The target was a bacterial Imm33-like domain-containing protein. Its site lay across several strands and their surrounding loops, where aromatic and aliphatic side chains mingled with arginines and aspartates.

Target sequence: MAFPASVIMAGKEQAAVGFEPSDHVCRRAGVLPSPVAPADKLGVSRQALSGEWPLNGVRLREDGTCGWYVWSGRTLSHDPDFFVPLHVEHLVEARPEVAPYLGLPPGWRFLLAPDHEDVWFDGSVLDGPNLV

Starting design, a 93-residue minibinder: MSEIIKFFKKNAGGNIYSAPVTTKSGKTMEVIINLSTRKIIAYSYDEDGKANTIVVDKDGLKVKGKPSKEQIEILKKLYENFDEVEKELKKLQ

Modelled complex:
Amino acid sequence: MAFPASVIMAGKEQAAVGFEPSDHVCRRAGVLPSPVAPADKLGVSRQALSGEWPLNGVRLREDGTCGWYVWSGRTLSHDPDFFVPLHVEHLVEARPEVAPYLGLPPGWRFLLAPDHEDVWFDGSVLDGPNLV
Amino acid sequence: MSEIIKFFKKNAGGNIYSAPVTTKSGKTMEVIINLSTRKIIAYSYDEDGKANTIVVDKDGLKVKGKPSKEQIEILKKLYENFDEVEKELKKLQ
């Protein structure tokens, strides 16, 4: 794992850059943060890694991962290979704009578009095993 | 309005629908309808790669960049008819 801030320059111990999502997004949403660690695993689509918009995220209640699934583009596929596993730190390196949202607890979703965010709770995702 | 709705496709997670929408003057934008938040969002890019965005929700209309008046009017009409739009979108499932 390598965080830019861990090499930190200022020599200061900085919490993982891009992993302080909980204060302003969670505060606006009125929820307590559920932090993620850089080495936690999540699912991400290839298009999300390539810079495509919009970015969708949903946090499921799962064992063994932090529960996030992040994808981009118009289509979410039922293909079992649509999501690939990734550590949080690598997703944040590729798409730093998601970092503020990763502290949202299970059941929460985001949709990011150019100059726009939409953040909401969807309890239906807590009842099902997957998105597709 | 109903002729536009039939081109929308459901994104995973249930309540998000999107489509490319082209105005009569030929300008295309991506339109996203989020039924859970009752928001309609559109974006397109200029030739310089700069984004133009329109958002309509309960708090009104927000515009960034320079979307065309036709694009803005489409979103406003979709939002004005949101309940009917939602019913039509749910038939696509």

All structures and outcomes described here came from calculation, with no experimental measurement.

The starting binder met the target mainly through its strands. Its Ile16 rested on target Trp120, its Asn34, Thr37 and Lys39 gathered around target Asp118, and its Glu30 formed a salt bridge with target Arg74. Each variant was built from, and compared with, the best design so far, called the incumbent. Edits always refer to binder positions.

The first variant combined I16Y and S18V, and its predicted affinity was lower than the starting design's. Both positions lay in the first strand, where Ile16 had touched target Trp120 and Ser18 had grazed target Arg74. The variant could not be placed reliably on the target, leaving its contacts unknown. Tyrosine may have been too bulky, but its effect could not be separated from the valine's.

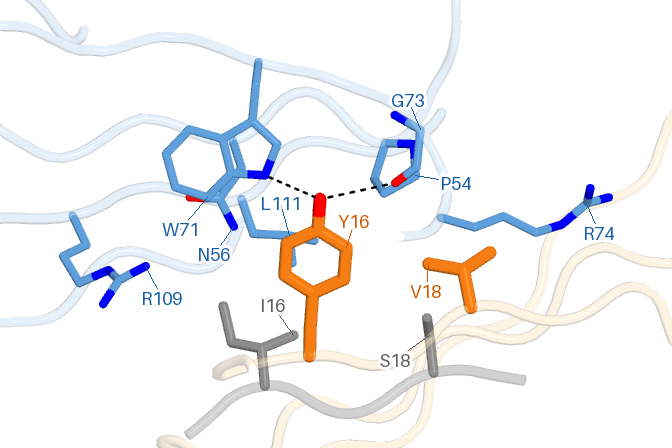
I16Y and S18V near target Pro54, Arg74, Arg109 and Leu111, with old side chains in gray, new ones in orange and target residues in blue. Dashes in these pictures mark polar contacts in a single prediction; some don't hold up in repeat predictions, and the text doesn't count them.

A variant carrying S18A, I41F, Y43I and Y45F scored far below the incumbent. In the third strand, Ile41 had lain against target His116, while Tyr43 had contacted target Trp53 and Pro114 and hydrogen-bonded to the tryptophan's backbone. No dependable binding arrangement emerged. Adding a ring at position 41 while removing one at 43 plausibly spoiled the strand's fit.

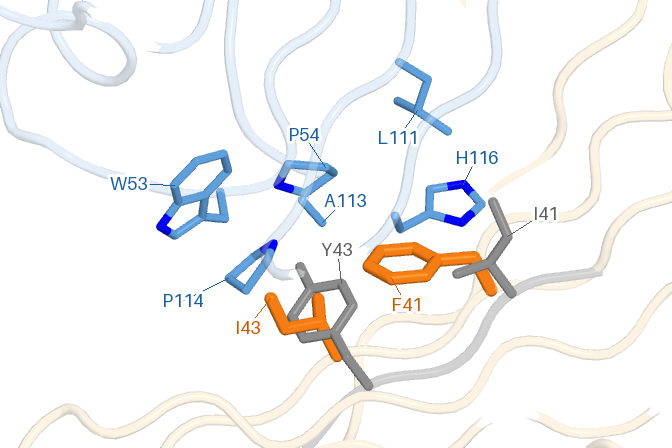
Y43I and I41F beside target Trp53, Pro114 and His116.

With S18V and S36R, predicted binding was weaker. Ser36, in a binder loop, had sat against target Trp120, and arginine brought a much longer, charged side chain to that spot. Where it went was uncertain, as the modelled complex was unreliable. S18V had also appeared in an earlier loss, so either edit could have been responsible.

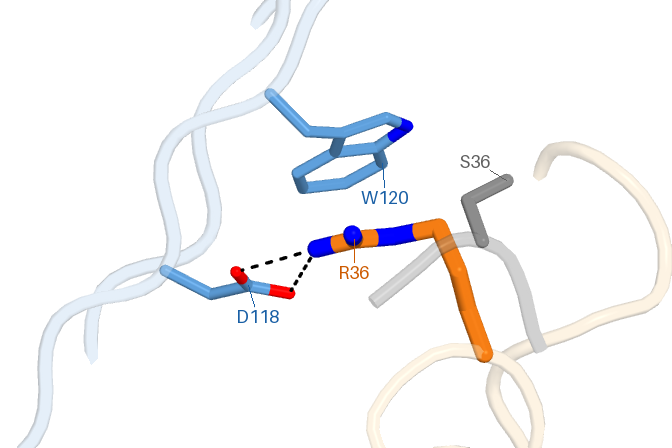
S36R with target Asp118 and Trp120.

The pair I16F and N34I was predicted to be highly deleterious. Both original residues had touched target Trp120, and Asn34, in the second strand, had also hydrogen-bonded to target Asp118. An isoleucine side chain cannot donate that bond, which offered a likely cost, although there was no trustworthy structure to confirm it.

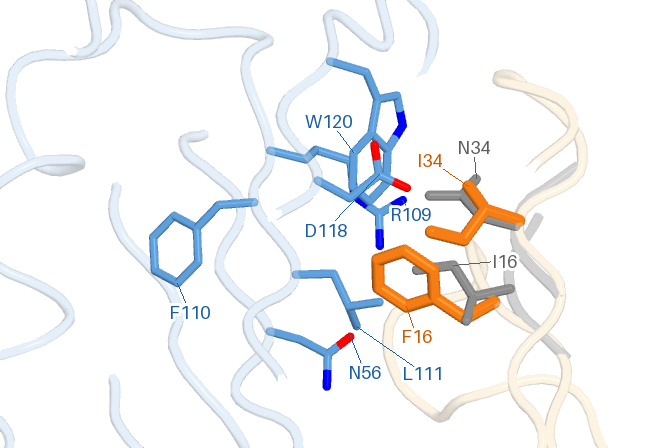
I16F and N34I, overlaid on the earlier design's pose, near target Leu111, Asp118 and Trp120.

Next came M1Q and S36N, which scored above the starting design and were carried forward. Position 1 had no consistent target contact before or after. Asn36 leaned on target Trp120 as serine had, while binder Tyr43 lost its hydrogen bond to the backbone of target Trp53. Its location made position 36 the likelier contributor, but these contacts did not explain the gain.

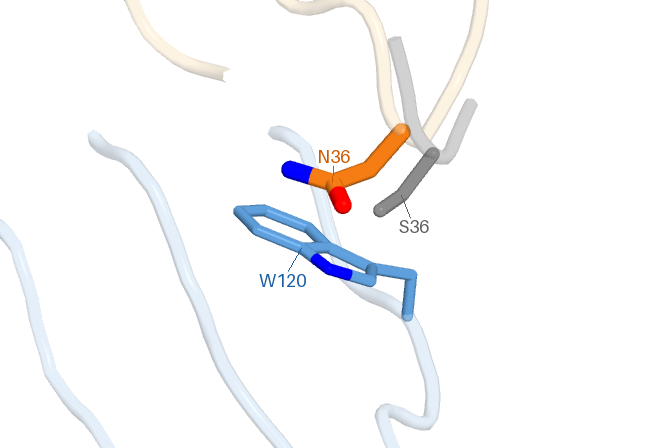
S36N next to target Trp120.

Predicted affinity was higher with F8L and T53V, and this variant became the incumbent. In the first helix, Phe8 had contacted target Val58, Tyr69, Trp71, Leu76 and Phe83; the smaller leucine kept Val58, Tyr69 and Phe83. In the fourth strand, Val53 gave up threonine's hydrogen bond to the backbone of target Pro114. Meanwhile, binder Glu3 and Ile4 reached target Pro129, and binder Lys9 bonded to the backbone of target Leu76. Leucine may have let the whole helix settle more favorably, even though the edited residues themselves touched less.

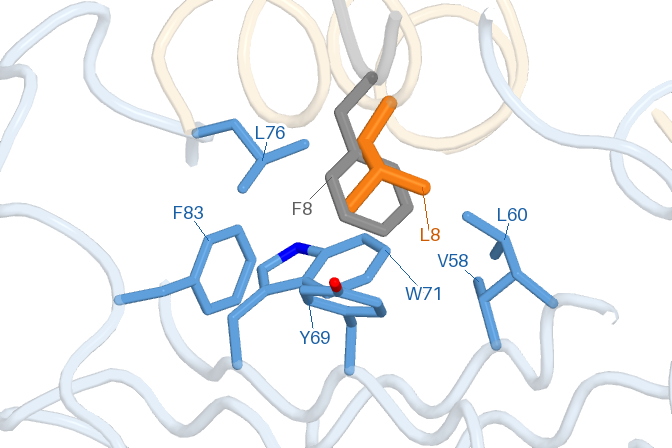
F8L among target Val58, Tyr69, Trp71, Leu76 and Phe83.

Combining F7Y with I41K made predicted binding much weaker. Phe7, in the first helix, had nestled against target Val125, Gly128 and Pro129, and Ile41 against target His116. One edit added a hydroxyl and the other put a charge at a packing position, where shedding water can be costly. With the binder's placement uncertain, this variant alone could not distinguish their effects.

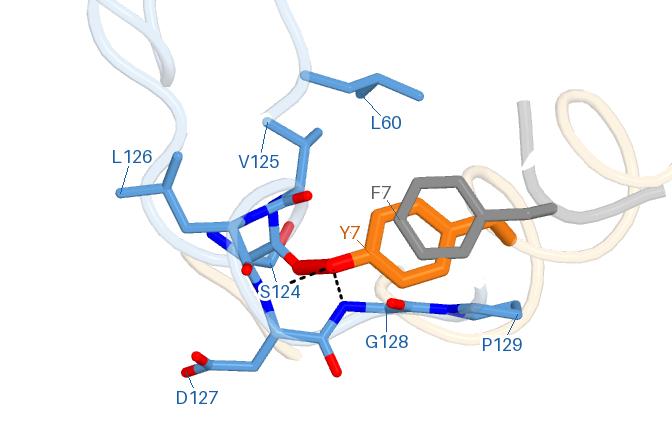
F7Y alongside target Leu60, Val125, Gly128 and Pro129.

The set N11H, S18T, E30Q and V53S scored below the incumbent. His11, like the asparagine before it, only brushed the target around Ser124 and Val125. Thr18 made a backbone hydrogen bond to target Arg74, and Ser53 bonded to target His116. However, neutral Gln30 lost the salt bridge to Arg74, and binder Pro20 lost its contact with the same arginine. The new bonds may have been worth less than the charge pair and packing that disappeared.

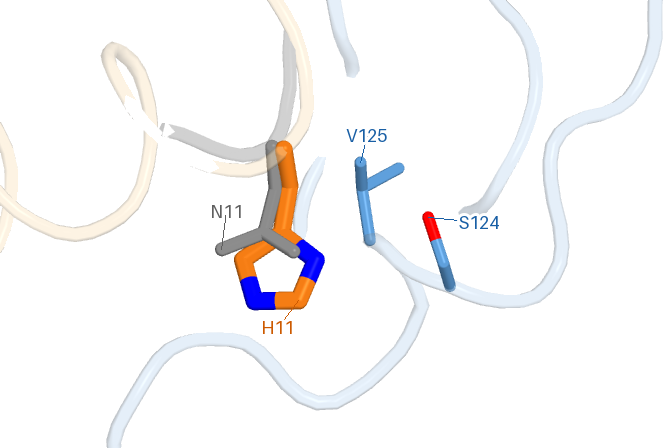
N11H near target Ser124 and Val125.

Together, L8I, N15Y, N36D and Y43R were predicted to be very harmful. In the incumbent's model, Asn36 hydrogen-bonded to target Arg109 and Trp120. Asp36 gained a salt bridge with Arg109 but sat near target Asp122, where like charges could repel. Arg43 lost tyrosine's contact with target Trp53, and Tyr15 found no lasting partner. Ile8 touched more of the hydrophobic patch than leucine had, yet binder Glu3 and Ile4 left target Pro129. Any of these changes could have contributed.

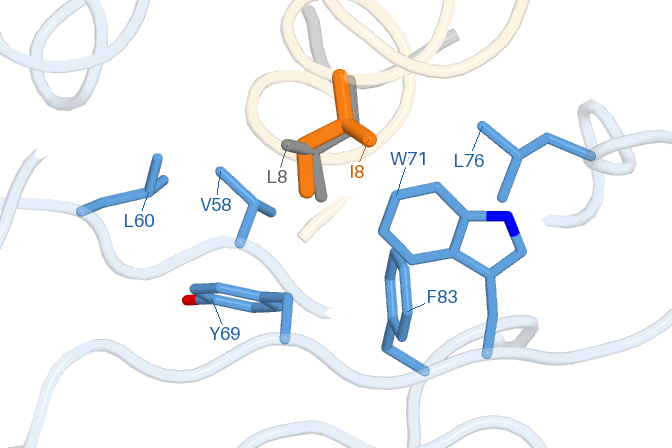
L8I with target Val58, Tyr69, Trp71, Leu76 and Phe83.

E30Y and I32W, both in the second strand, gave a far lower predicted affinity. Tyr30 lay against target Arg74 in place of the salt bridge, and Trp32 extended isoleucine's contact with target Pro54 to Arg74 and Leu111. Even a new salt bridge between binder Lys64 and target Asp115 did not compensate. As with E30Q, the result suggested that Arg74 was best served by an acidic partner.

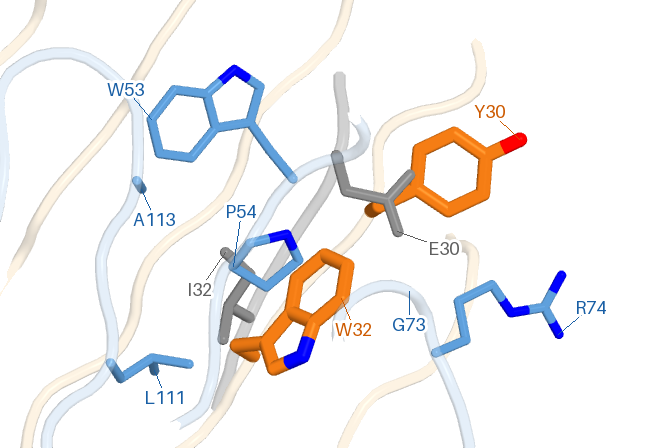
I32W and E30Y beside target Pro54, Arg74 and Leu111.

The variant with I5V and I32K scored far below the incumbent. Ile5, in the first helix, had fitted against target Pro80 and Phe83, and Ile32 against target Pro54. Valine shortened one hydrophobic side chain, and lysine put a charge in place of the other. Both could have weakened nonpolar packing, though the predicted complex was too uncertain to tell.

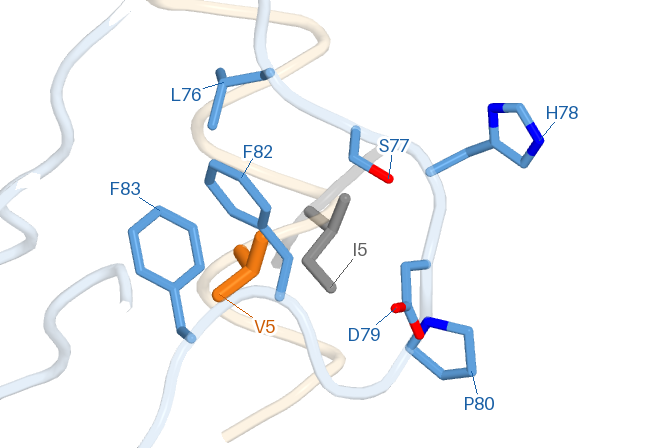
I5V, superimposed on the earlier design's pose, near target His78, Pro80 and Phe83.

Predicted binding was much weaker after P20Y and N34R. Pro20, in the first strand, had touched target Arg74, while Asn34 had sat against target Leu111 and Trp120 and bonded to Asp118. No credible placement was found for the variant. Arginine can pair with aspartate, but it may have been too long for a space that suited a compact amide.

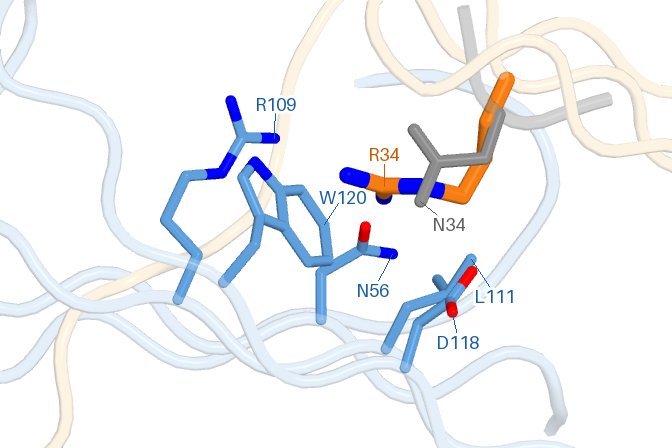
N34R, laid onto the earlier design's pose, among target Arg109, Leu111, Asp118 and Trp120.

N15D with K64R was predicted to be deleterious. Arg64, in the fifth strand, contacted target Asp115 just as lysine had. Asp15, in the first helix, turned a glancing contact with target Arg109 into a salt bridge, but it also approached target Asp122, and binder Asn36 lost its hydrogen bonds to target Arg109 and Trp120. This echoed N36D: an acid drawn to Arg109 seemed to pay for the negative charge next door.

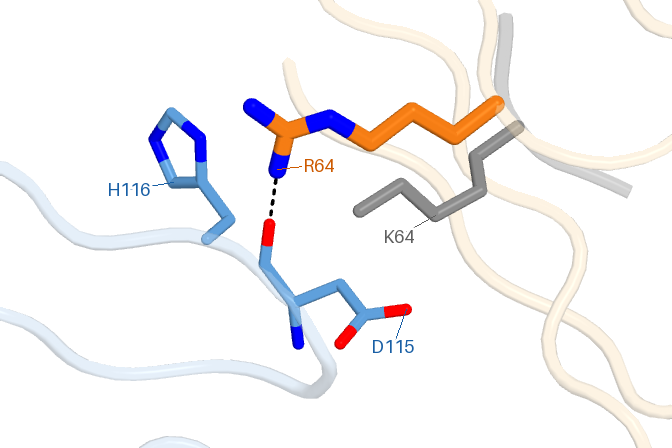
K64R with target Asp115 and His116.

The combination of N36Q, K39R, I41A and Y43F scored above the incumbent and replaced it. Gln36 kept the hydrogen bonds to target Arg109 and Trp120 and added one to Asp122. An amide can both donate and accept, which suits such mixed surroundings, and glutamine reaches farther than asparagine. Arg39 retained the salt bridge to target Asp118 while also lying against His116, which the smaller Ala41 still touched. Phe43 held target Trp53 and Pro114 and added Ala113, and binder Asn15 gained a bond to target Arg109. No single edit could be credited.

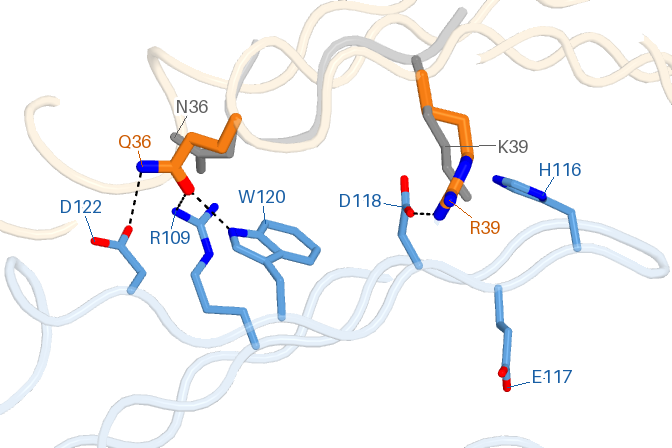
N36Q and K39R near target Arg109, His116, Asp118, Trp120 and Asp122.

With K9A, A12M, S18Q and R39K, predicted affinity was much lower. In the first helix, Ala9 lost lysine's hydrogen bond to the backbone of target Leu76. Met12 spread across target Val58, Trp71, Leu76 and Arg109 but lacked alanine's backbone hydrogen bond to Arg109. Gln18 added contact with target Arg74, and Lys39 no longer reached target His116. The extra bulk apparently did not make up for the interactions given up.

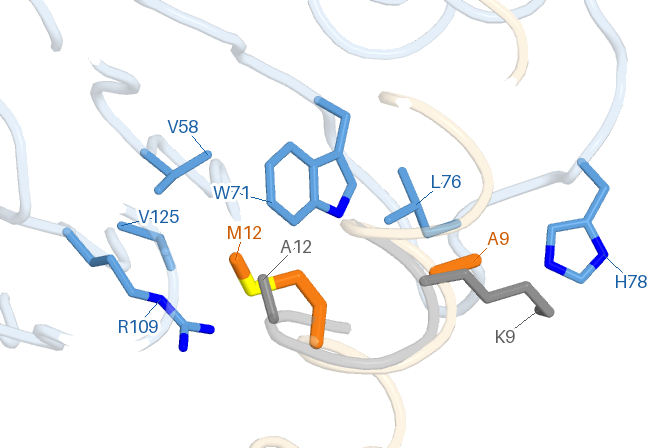
A12M and K9A beside target Trp71, Leu76, His78 and Arg109.

The pairing of F7Y and I32L was predicted to be roughly neutral, so the incumbent stayed. Tyr7 kept phenylalanine's contacts, added target Leu60 and hydrogen-bonded to the backbone of target Ser124, Val125 and Gly128. Leu32 touched target Leu111 as well as Pro54. New hydrogen bonds often merely replace bonds to water, which might explain the lack of gain. The result also pointed to I41K as the likelier problem in the earlier F7Y variant, although the incumbent had since changed.

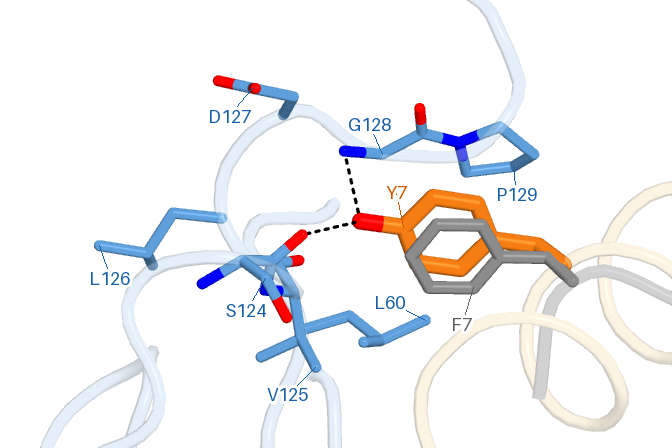
F7Y with target Leu60, Ser124, Val125, Gly128 and Pro129.

A variant bearing Q1M, L8F, A19G and Q36S scored far below the incumbent. It restored the starting residues at positions 1, 8 and 36, giving up leucine's fit against target Val58, Tyr69 and Phe83 and the amide that linked target Arg109, Trp120 and Asp122. Ala19 had only skimmed target Arg74, but glycine could have loosened the first strand. The new contacts could not be established.

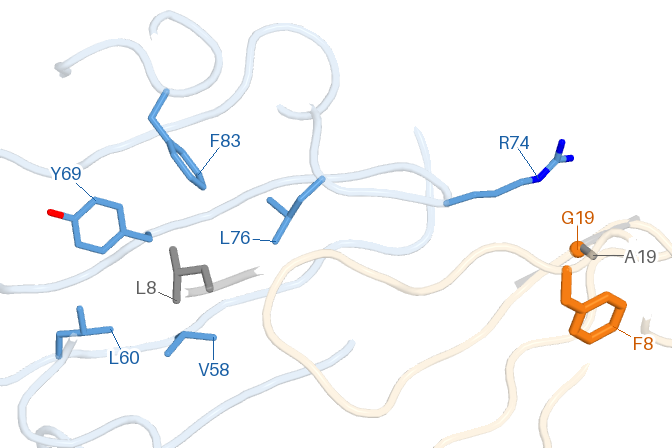
L8F and A19G, overlaid on the earlier design's pose, with target Val58, Tyr69, Arg74 and Phe83.

P20W and T37S were predicted to be strongly harmful. Thr37, in a binder loop, had hydrogen-bonded to target Asp118 and pressed against both it and Trp120; serine kept the hydroxyl but lacked the methyl group. Tryptophan, like tyrosine earlier, put a large ring where Pro20 had met target Arg74. Crowding there was plausible, but the variant had no well-defined position on the target.

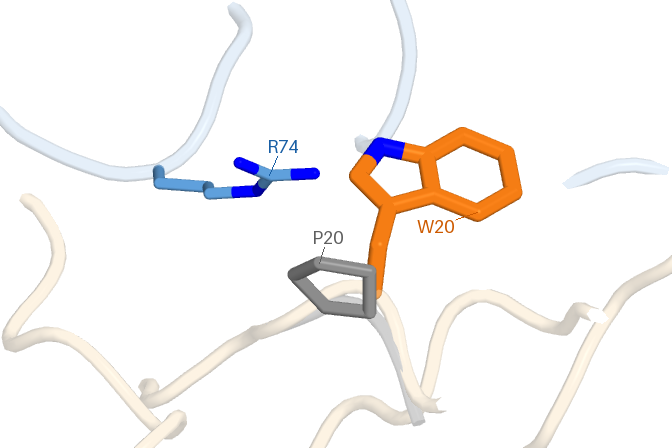
P20W, superimposed on the earlier design's pose, next to target Arg74.

The best design overall carried M1Q, F8L, S36Q (by way of asparagine), K39R, I41A, Y43F and T53V. It scored far above the starting design, and its interface was predicted with confidence.

Final sequence: QSEIIKFLKKNAGGNIYSAPVTTKSGKTMEVIINLQTRRIAAFSYDEDGKANVIVVDKDGLKVKGKPSKEQIEILKKLYENFDEVEKELKKLQ

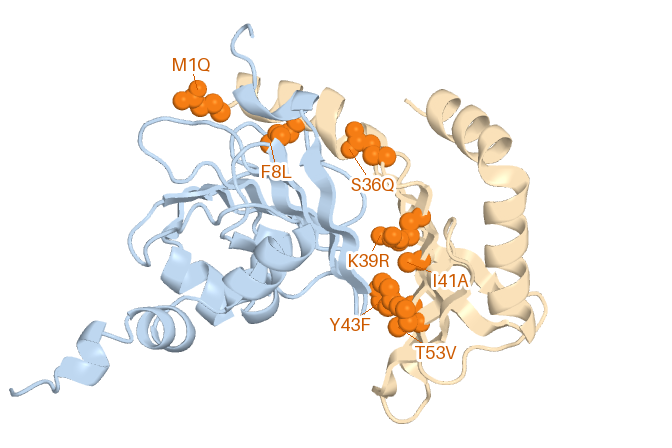
The whole final complex, with the target in pale blue, the binder in pale orange and side chains that differ from the start as orange spheres.

Because edits always came in groups, the preferences at individual positions remained inferences. Along the binder's first helix, the predictions favored hydrophobic side chains: Ile4, Ile5 and Leu8 against the patch around target Tyr69 and Phe83, and an aromatic ring at position 7 beside target Val125 and Pro129. Binder Lys9 and a small Ala12 supplied hydrogen bonds involving backbone atoms. On the binder's strands, they favored Ile16 against target Trp120, a compact Pro20 against target Arg74, isoleucine or leucine at 32 against target Pro54, a modest nonpolar residue at 41 against target His116, and an aromatic ring at 43 against target Trp53 and Pro114.

For the polar contacts, the predictions favored an acid at binder position 30 for target Arg74, the group of Asn34, Thr37 and Arg39 around target Asp118, and a neutral amide at 36 amid target Arg109, Trp120 and Asp122. They went against variants with acids at binder positions 15 or 36, lysine at 32 or 41, or large rings at 16, 20 or 32, and against those that added bulk at the expense of an existing salt bridge or backbone hydrogen bond.